The target, a bacterial protein of the polyketide cyclase / dehydrase and lipid transport family: MRSRHVSVWIEAPPDAVYVFASDPGEWPRWAAGLAQGGLRLTAEGWIADSPMGIVRVSFTPANTHGVLDHVVELPSGERVYNPLRVVPAGENESRCEVVFTVRQRAGMTDEQFDADVAAVEADLERLRALLER

The starting design, a 69-residue minibinder: MKKKSFLKPGSEELYLALFVKQAVAEDLDASDEEIVERVQELFEENGLKGYSDEEILEQVREYREELAR

The two are predicted to dock like this:
């Protein structure tokens, strides 16, 4: 199984980036692959309409460690873990790095994997543009 | 000054809105008072100085009104 760590530097404080990126209501503005059709809060949690059907998204509880890891449960019941982190630049509070780990799952072709990597790169660039104005 | 104090004054304000949203999402049927208690737990668990129950309650009510629109 391969992985790619995709990242972007954002010229904004890590706490500000974290608070924005951790708000599921804001995800449609940048996370196109998961949230372009919108995210809805229901009694069973966050639900998204996707090309694969209705998926459930479970977010890591809010924290001060920059953890934005989330689990997407597919209609089949398969659970996909998505590592996502806001990484501070040490003591420099004017910038941070956002890192997403894209994984090639069993049965995923190299072409599908490359497409996922490219989609995440675009998502992170949209996130940067929103936070940098 | 401790090194963790590199957090700017008012950084907890960013987390207030976040913790309220999270606590509401965890249980849509919870009372406002239960949400306030949960938000206080989130501040404590994260080592952040919290807010008064009244300050949190105001944010809870504002957010729930927003959701109802």
């Amino acid at each position: 199984m391969r992985s790619r760590h995709v990242s972007v530097w954002i010229e904004a404080p890590p706490d500000a980036v974290y608070v924005f990126a951790s708000d599921p209501g804001e995800w449609p503005r940048w996370a196109a692959g998961l949230a372009q059709g919108g995210l809805r809060l229901t009694a069973e949690g966050w639900i998204a309409d996707s090309p694969m059907g209705i998926v459930r998204v479970s977010f890591t509880p809010a924290n001060t460690h920059g953890v934005l890891d989330h689990v997407v449960e597919l209609p089949s019941g398969e659970r996909v873990y998505n590592p996502l982190r806001v990484v501070p630049a040490g003591e420099n509070e004017s910038r941070c790095e956002v890192v997403f780990t894209v994984r090639q799952r069993a049965g995923m072709t190299d072409e599908q994997f490359d497409a996922d990597v490219a989609a995440v790169e675009a998502d992170l660039e949209r996130l940067r543009a929103l936070l940098e104005r | 000054m401790k090194k963790k104090s590199f957090l700017k004054p008012g950084s907890e304000e960013l987390y207030l809105a976040l913790f309220v949203k999270q606590a509401v999402a965890e249980d849509l049927d919870a009372s406002d008072e239960e949400i306030v208690e949960r938000v206080q737990e989130l501040f404590e668990e994260n080592g952040l100085k919290g807010y008064s129950d009244e300050e949190i309650l105001e944010q809870v009510r504002e957010y729930r009104e927003e959701l109802a629109r």

The site covered a helical stretch of the target (D15, Y18, V19, S22), the adjoining D23, the loop from P61 to T64, and outlying loop residues L41, T42 and E93. Most of the binder's contacts came from its first helix. All structures and effects described here were computed, and none was measured in the lab. Each step made one swap in the working design, meaning the best so far, and was compared with it.

Step 1, Q22M, was predicted to be deleterious. In helix 1, Q22 had rested against target P61 and A62 and hydrogen-bonded to the A62 backbone. Methionine has no amide to make that bond, but the variant could not be placed reliably on the target, so the cause remained uncertain.

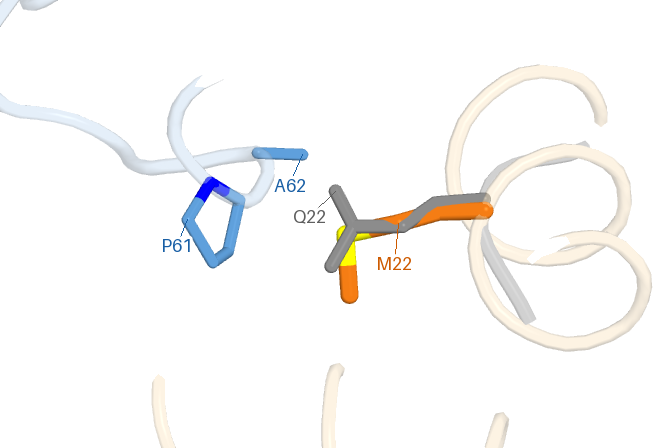
Q22M beside target P61 and A62, with the old side chain in gray, the new one in orange and target residues in blue. Only one of the repeated predictions is pictured each time, with dashes for its possible hydrogen bonds; only those that persist from model to model count as bonds in the text.

Step 2, A25S, came out neutral. Alanine and serine both lay against target L41 from helix 1, and the added hydroxyl found no hydrogen-bond partner on the target. Alanine stayed.

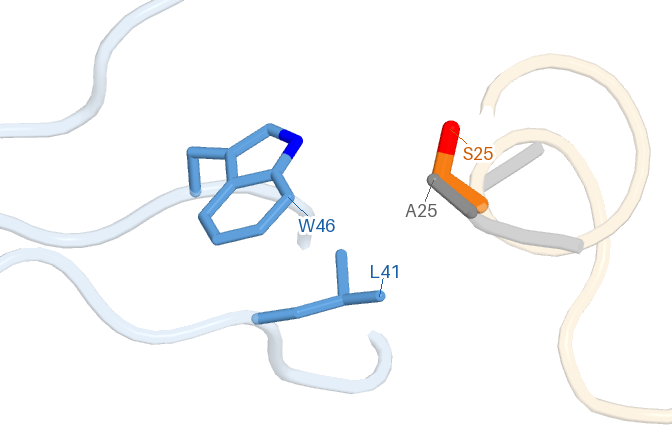
A25S with target L41 and W46.

In step 3, L7N made no appreciable difference and was dropped. This leucine in the binder's N-terminal loop had only grazed target D15 and E93, so probably little was lost when asparagine made no lasting contact.

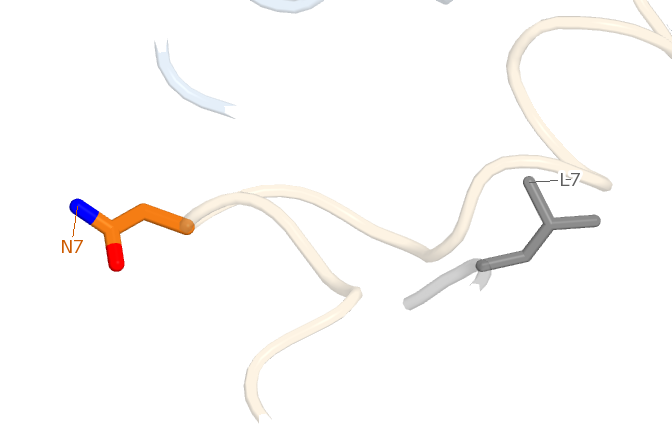
L7N, with the old binder laid onto the new pose and no target residue near enough to draw.

Step 4, Q22L, was predicted to be neutral and was not kept. Leucine gave up the hydrogen bond to target A62 and only brushed that residue and P24. Binder L18 traded target Y18 and A62 for D23, binder A25 left target L41, and binder L14 reached target A16. The new contacts may have offset the losses, and the glutamine's hydrogen bond was evidently not indispensable.

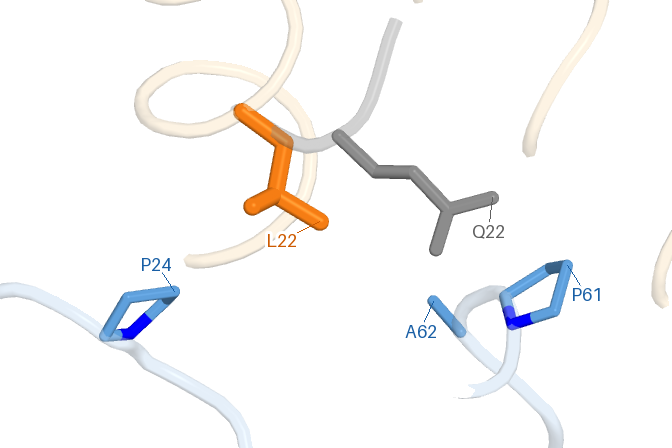
Q22L with target P24, P61 and A62.

Step 5, K21N, was disfavored by the calculation. K21 in helix 1 had formed a salt bridge with target D23, and the variant gave no dependable pose. Asparagine is shorter and uncharged, which made the missing charge pair a likely cause.

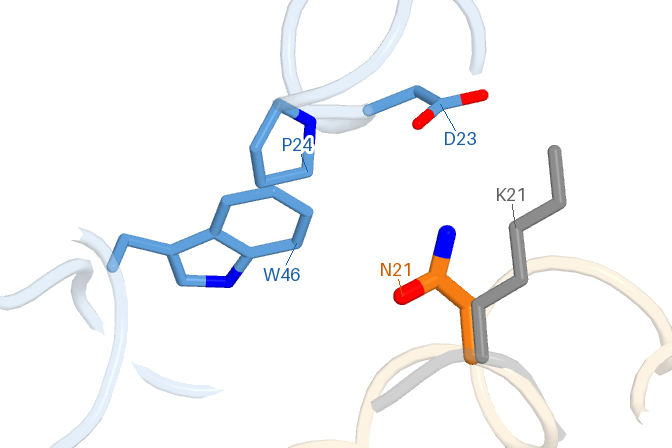
K21N laid onto the earlier design's pose, with target D23, P24 and W46.

In step 6, L18W came out about even. The helix 1 leucine had nestled among target Y18, V19, S22 and A62, and tryptophan kept those neighbors, now hydrogen-bonding to S22. Binder F6 and L14 picked up target Y18 and A16, respectively, and binder K8 paired with target D15. However, binder Y15, F19 and Q22 lost their respective packing against target T64, A62 and P61. The larger ring seemed merely to redistribute contacts, and leucine stayed.

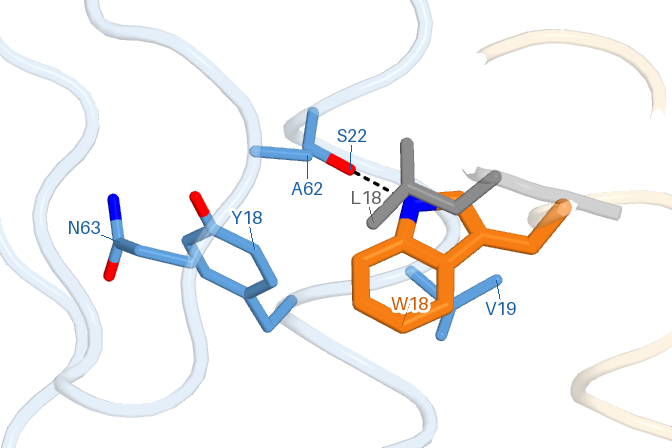
L18W among target Y18, V19, S22, A62 and N63.

Step 7, S11R, was predicted to be beneficial. The serine, in the loop just before helix 1, had scarcely reached target D15. Arginine lay against target D15 and T64 and formed a salt bridge with D15, so its length and positive charge plausibly both helped. R11 joined the working design.

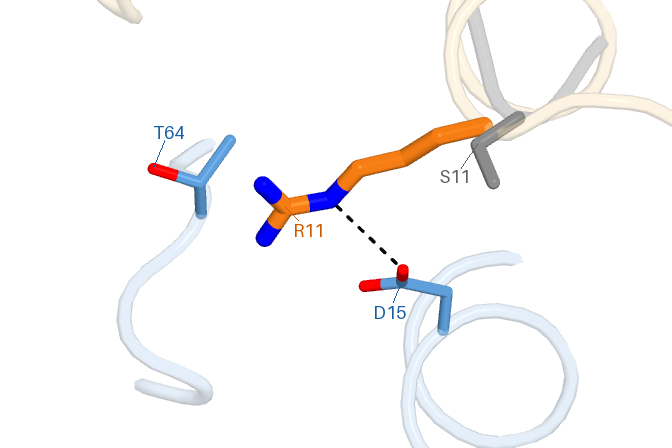
S11R with target D15 and T64.

Step 8, K3T, left the prediction essentially unchanged. Neither residue held a contact with the target from this spot near the binder's N-terminus, and the swap was not adopted.

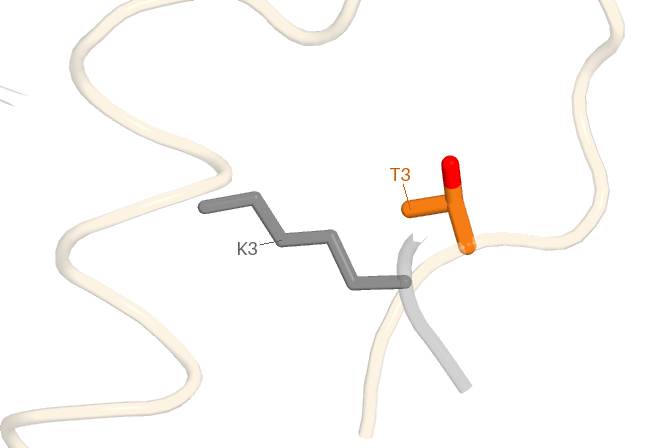
K3T, with the old binder laid onto the new pose and no target residue within drawing range.

In step 9, Q22V was disfavored. Glutamine's contacts with target P61 and A62 gave way to a complex too uncertain to interpret. Valine's beta branch suits helices poorly, but that would not account for methionine, and the contacts did not explain why only leucine was tolerated.

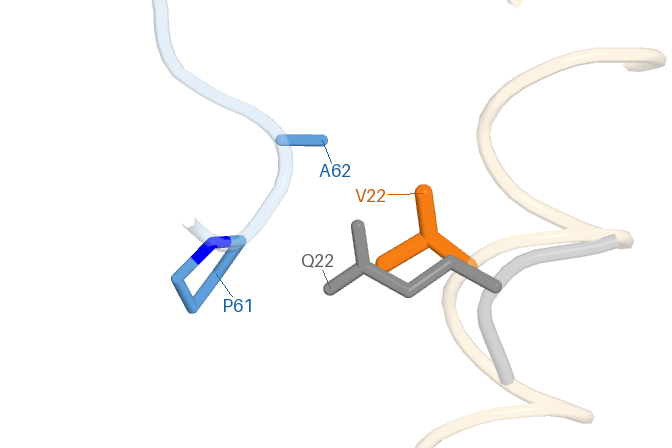
Q22V with target P61 and A62.

Step 10 tried K21N with R11 now present, and it was predicted to be strongly deleterious. The lysine that had paired with target D23 was gone, and again no reliable pose emerged. The salt bridge to target D15 apparently could not stand in for it.

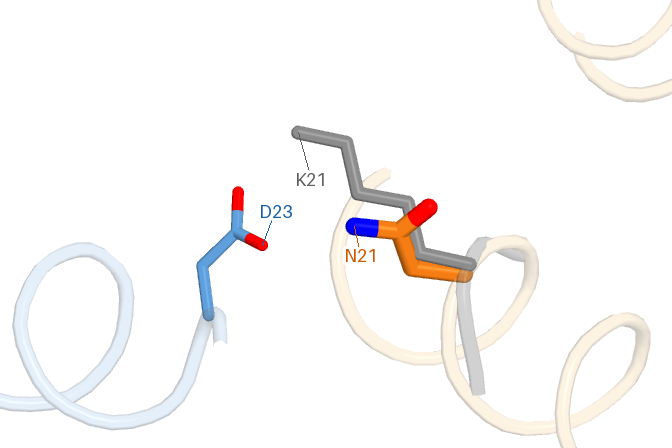
K21N laid onto the earlier design's pose, with target D23.

Step 11, L28K, was disfavored by the calculation. From the loop after helix 1, L28 had leaned on target L41 and T42. The lysine variant had no trustworthy placement, possibly because a charged group was a poor partner for the nonpolar target L41.

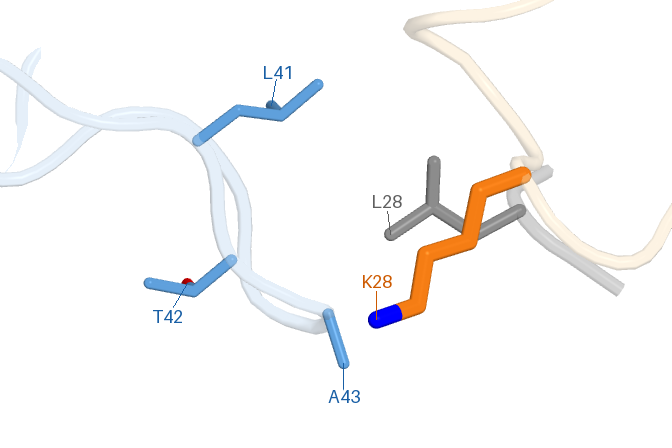
L28K with target L41, T42 and A43.

In step 12, F6I was neutral and was set aside. Binder F6 had touched target E93 at the start, but in the working design this loop residue had no consistent partner, and isoleucine found none either.

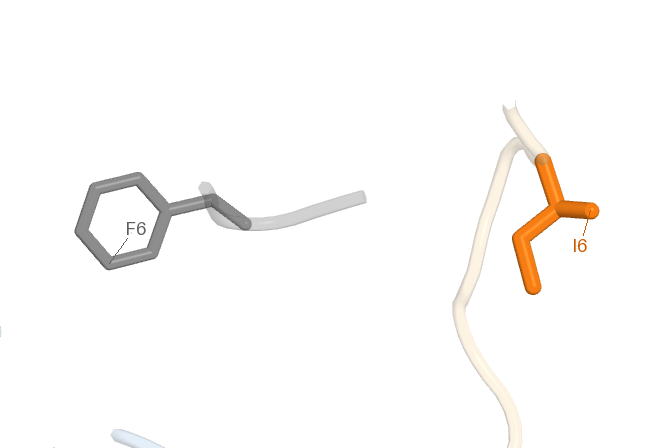
F6I, with the old binder laid onto the new pose and no target residue close enough to show.

Step 13, N46L, was predicted to be neutral. In helix 2, leucine kept asparagine's packing against target N63 and T64 but lost its hydrogen bond to the T64 backbone. The binder shifted, bringing its F6 onto target P14, Y18 and T64, while its Y15 stopped packing against target D15, Y18 and T64. These changes may have cancelled out, and N46 remained.

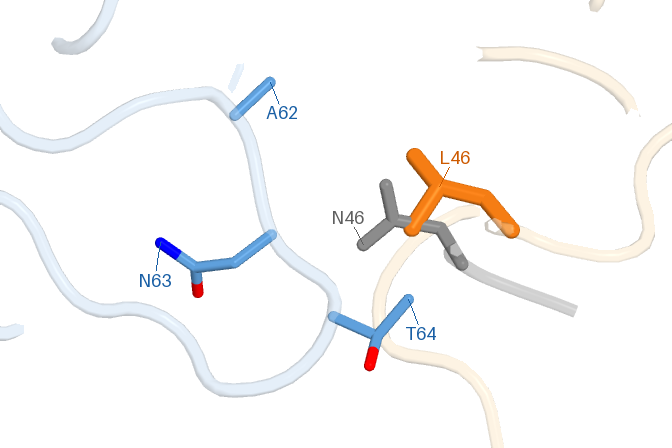
N46L with target A62, N63 and T64.

Step 14, F19W, was strongly favored by the calculation. The local contacts did not explain this, since phenylalanine in helix 1 had touched target A62 and tryptophan had no stable target contact. The binder did move, though. Its F6 settled against target D15 and Y18 and made a backbone-to-backbone hydrogen bond with target T64. Meanwhile binder Y15 left target Y18 and T64, and binder N46 left target N63. The benefit may therefore have been indirect, through better seating of the N-terminal loop. W19 was carried forward.

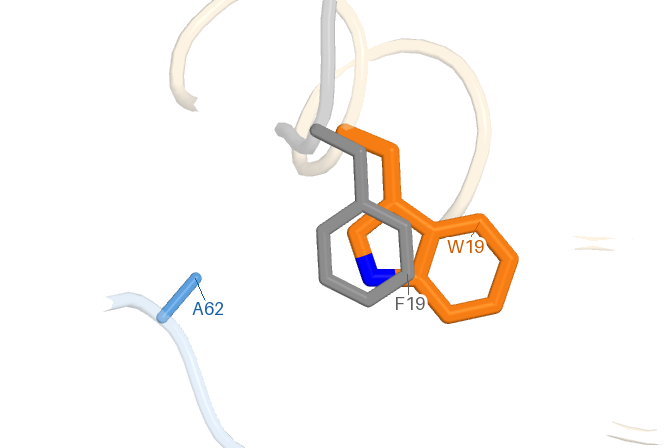
F19W with target A62.

In step 15, F6E was predicted to be strongly deleterious. By now F6 lay against target D15, Y18, T64 and G66, besides making its backbone bond to T64. The glutamate variant could not be positioned with confidence. Removing the ring and bringing a negative charge near target D15 could both have contributed.

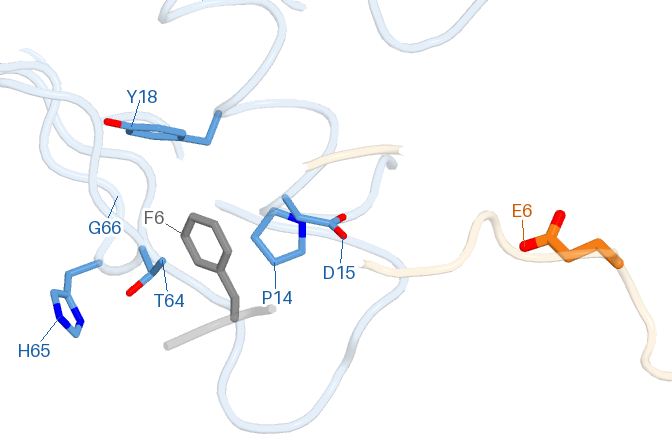
F6E laid onto the earlier design's pose, with target P14, D15, Y18, T64, H65 and G66.

Step 16, L18K, was disfavored. Leucine had covered target Y18, V19 and A62, whereas lysine kept only V19 and hydrogen-bonded to the backbone of target S22. In the shifted pose, binder R11 bonded to the target T64 backbone and binder Y15 met target Y18 and V19. Binder F6, however, lost target D15 and Y18 and its backbone bond to T64. Since tryptophan had been tolerated earlier, this patch seemed to prefer a hydrophobic side chain.

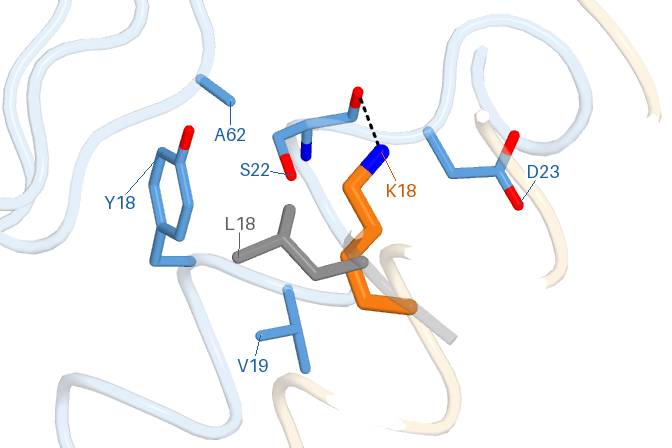
L18K among target Y18, V19, S22, D23 and A62.

Step 17 tried K3T with W19 in place, and it was predicted to be beneficial. Lysine had made no lasting contact, while threonine rested against target H65, although binder F6 lost target G66. The same swap had been neutral in step 8, so the shift that came with F19W probably brought this part of the loop within reach. T3 was kept.

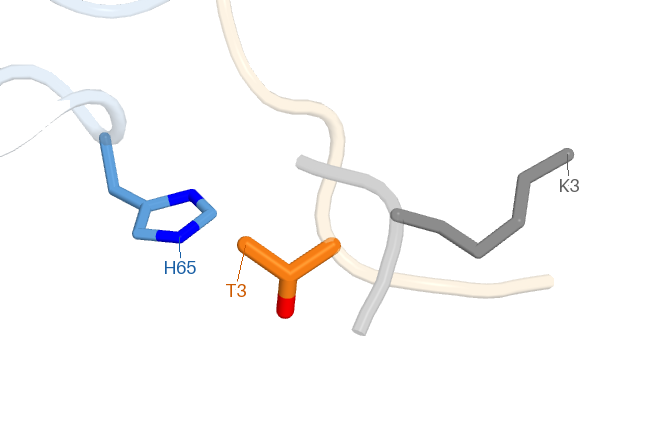
K3T with target H65, the old binder laid onto the new pose.

The best design overall was K3T/S11R/F19W, strongly favored over the start and with a confidently predicted interface: MKTKSFLKPGREELYLALWVKQAVAEDLDASDEEIVERVQELFEENGLKGYSDEEILEQVREYREELAR

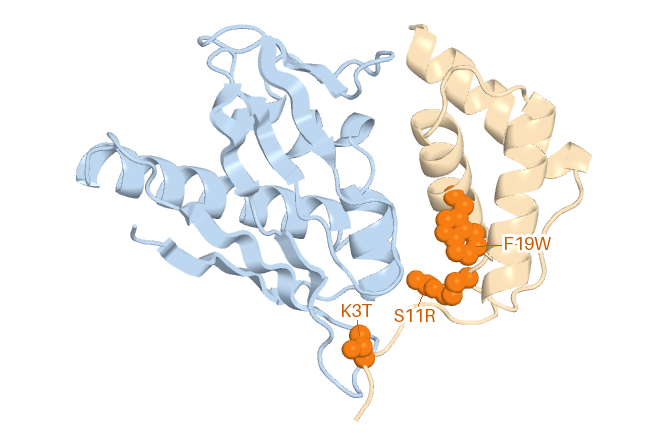
The whole final complex, with the target in pale blue, the binder in pale orange and the side chains that differ from the start as orange spheres.

For this target, the predictions favored a hydrophobic center with positive charges around it. Binder L14 and L18 covered the target helix around V19, binder F6 lay between target Y18 and the T64 loop, and binder L28 and L67 met target L41. Binder R11, K21 and K8 paired with target D15, D23 and E93, respectively, although K8, like L14 and L67, was never varied. Glutamine at binder position 22 suited target P61 and A62, and no replacement tried improved on it. Tryptophan at binder position 19 was favored, apparently through its effect on the pose, and in that setting so was threonine at position 3, against target H65.

The calculations argued against lysine at binder positions 18 and 28, glutamate in place of a seated F6, methionine or valine at position 22, and giving up the K21 salt bridge for asparagine.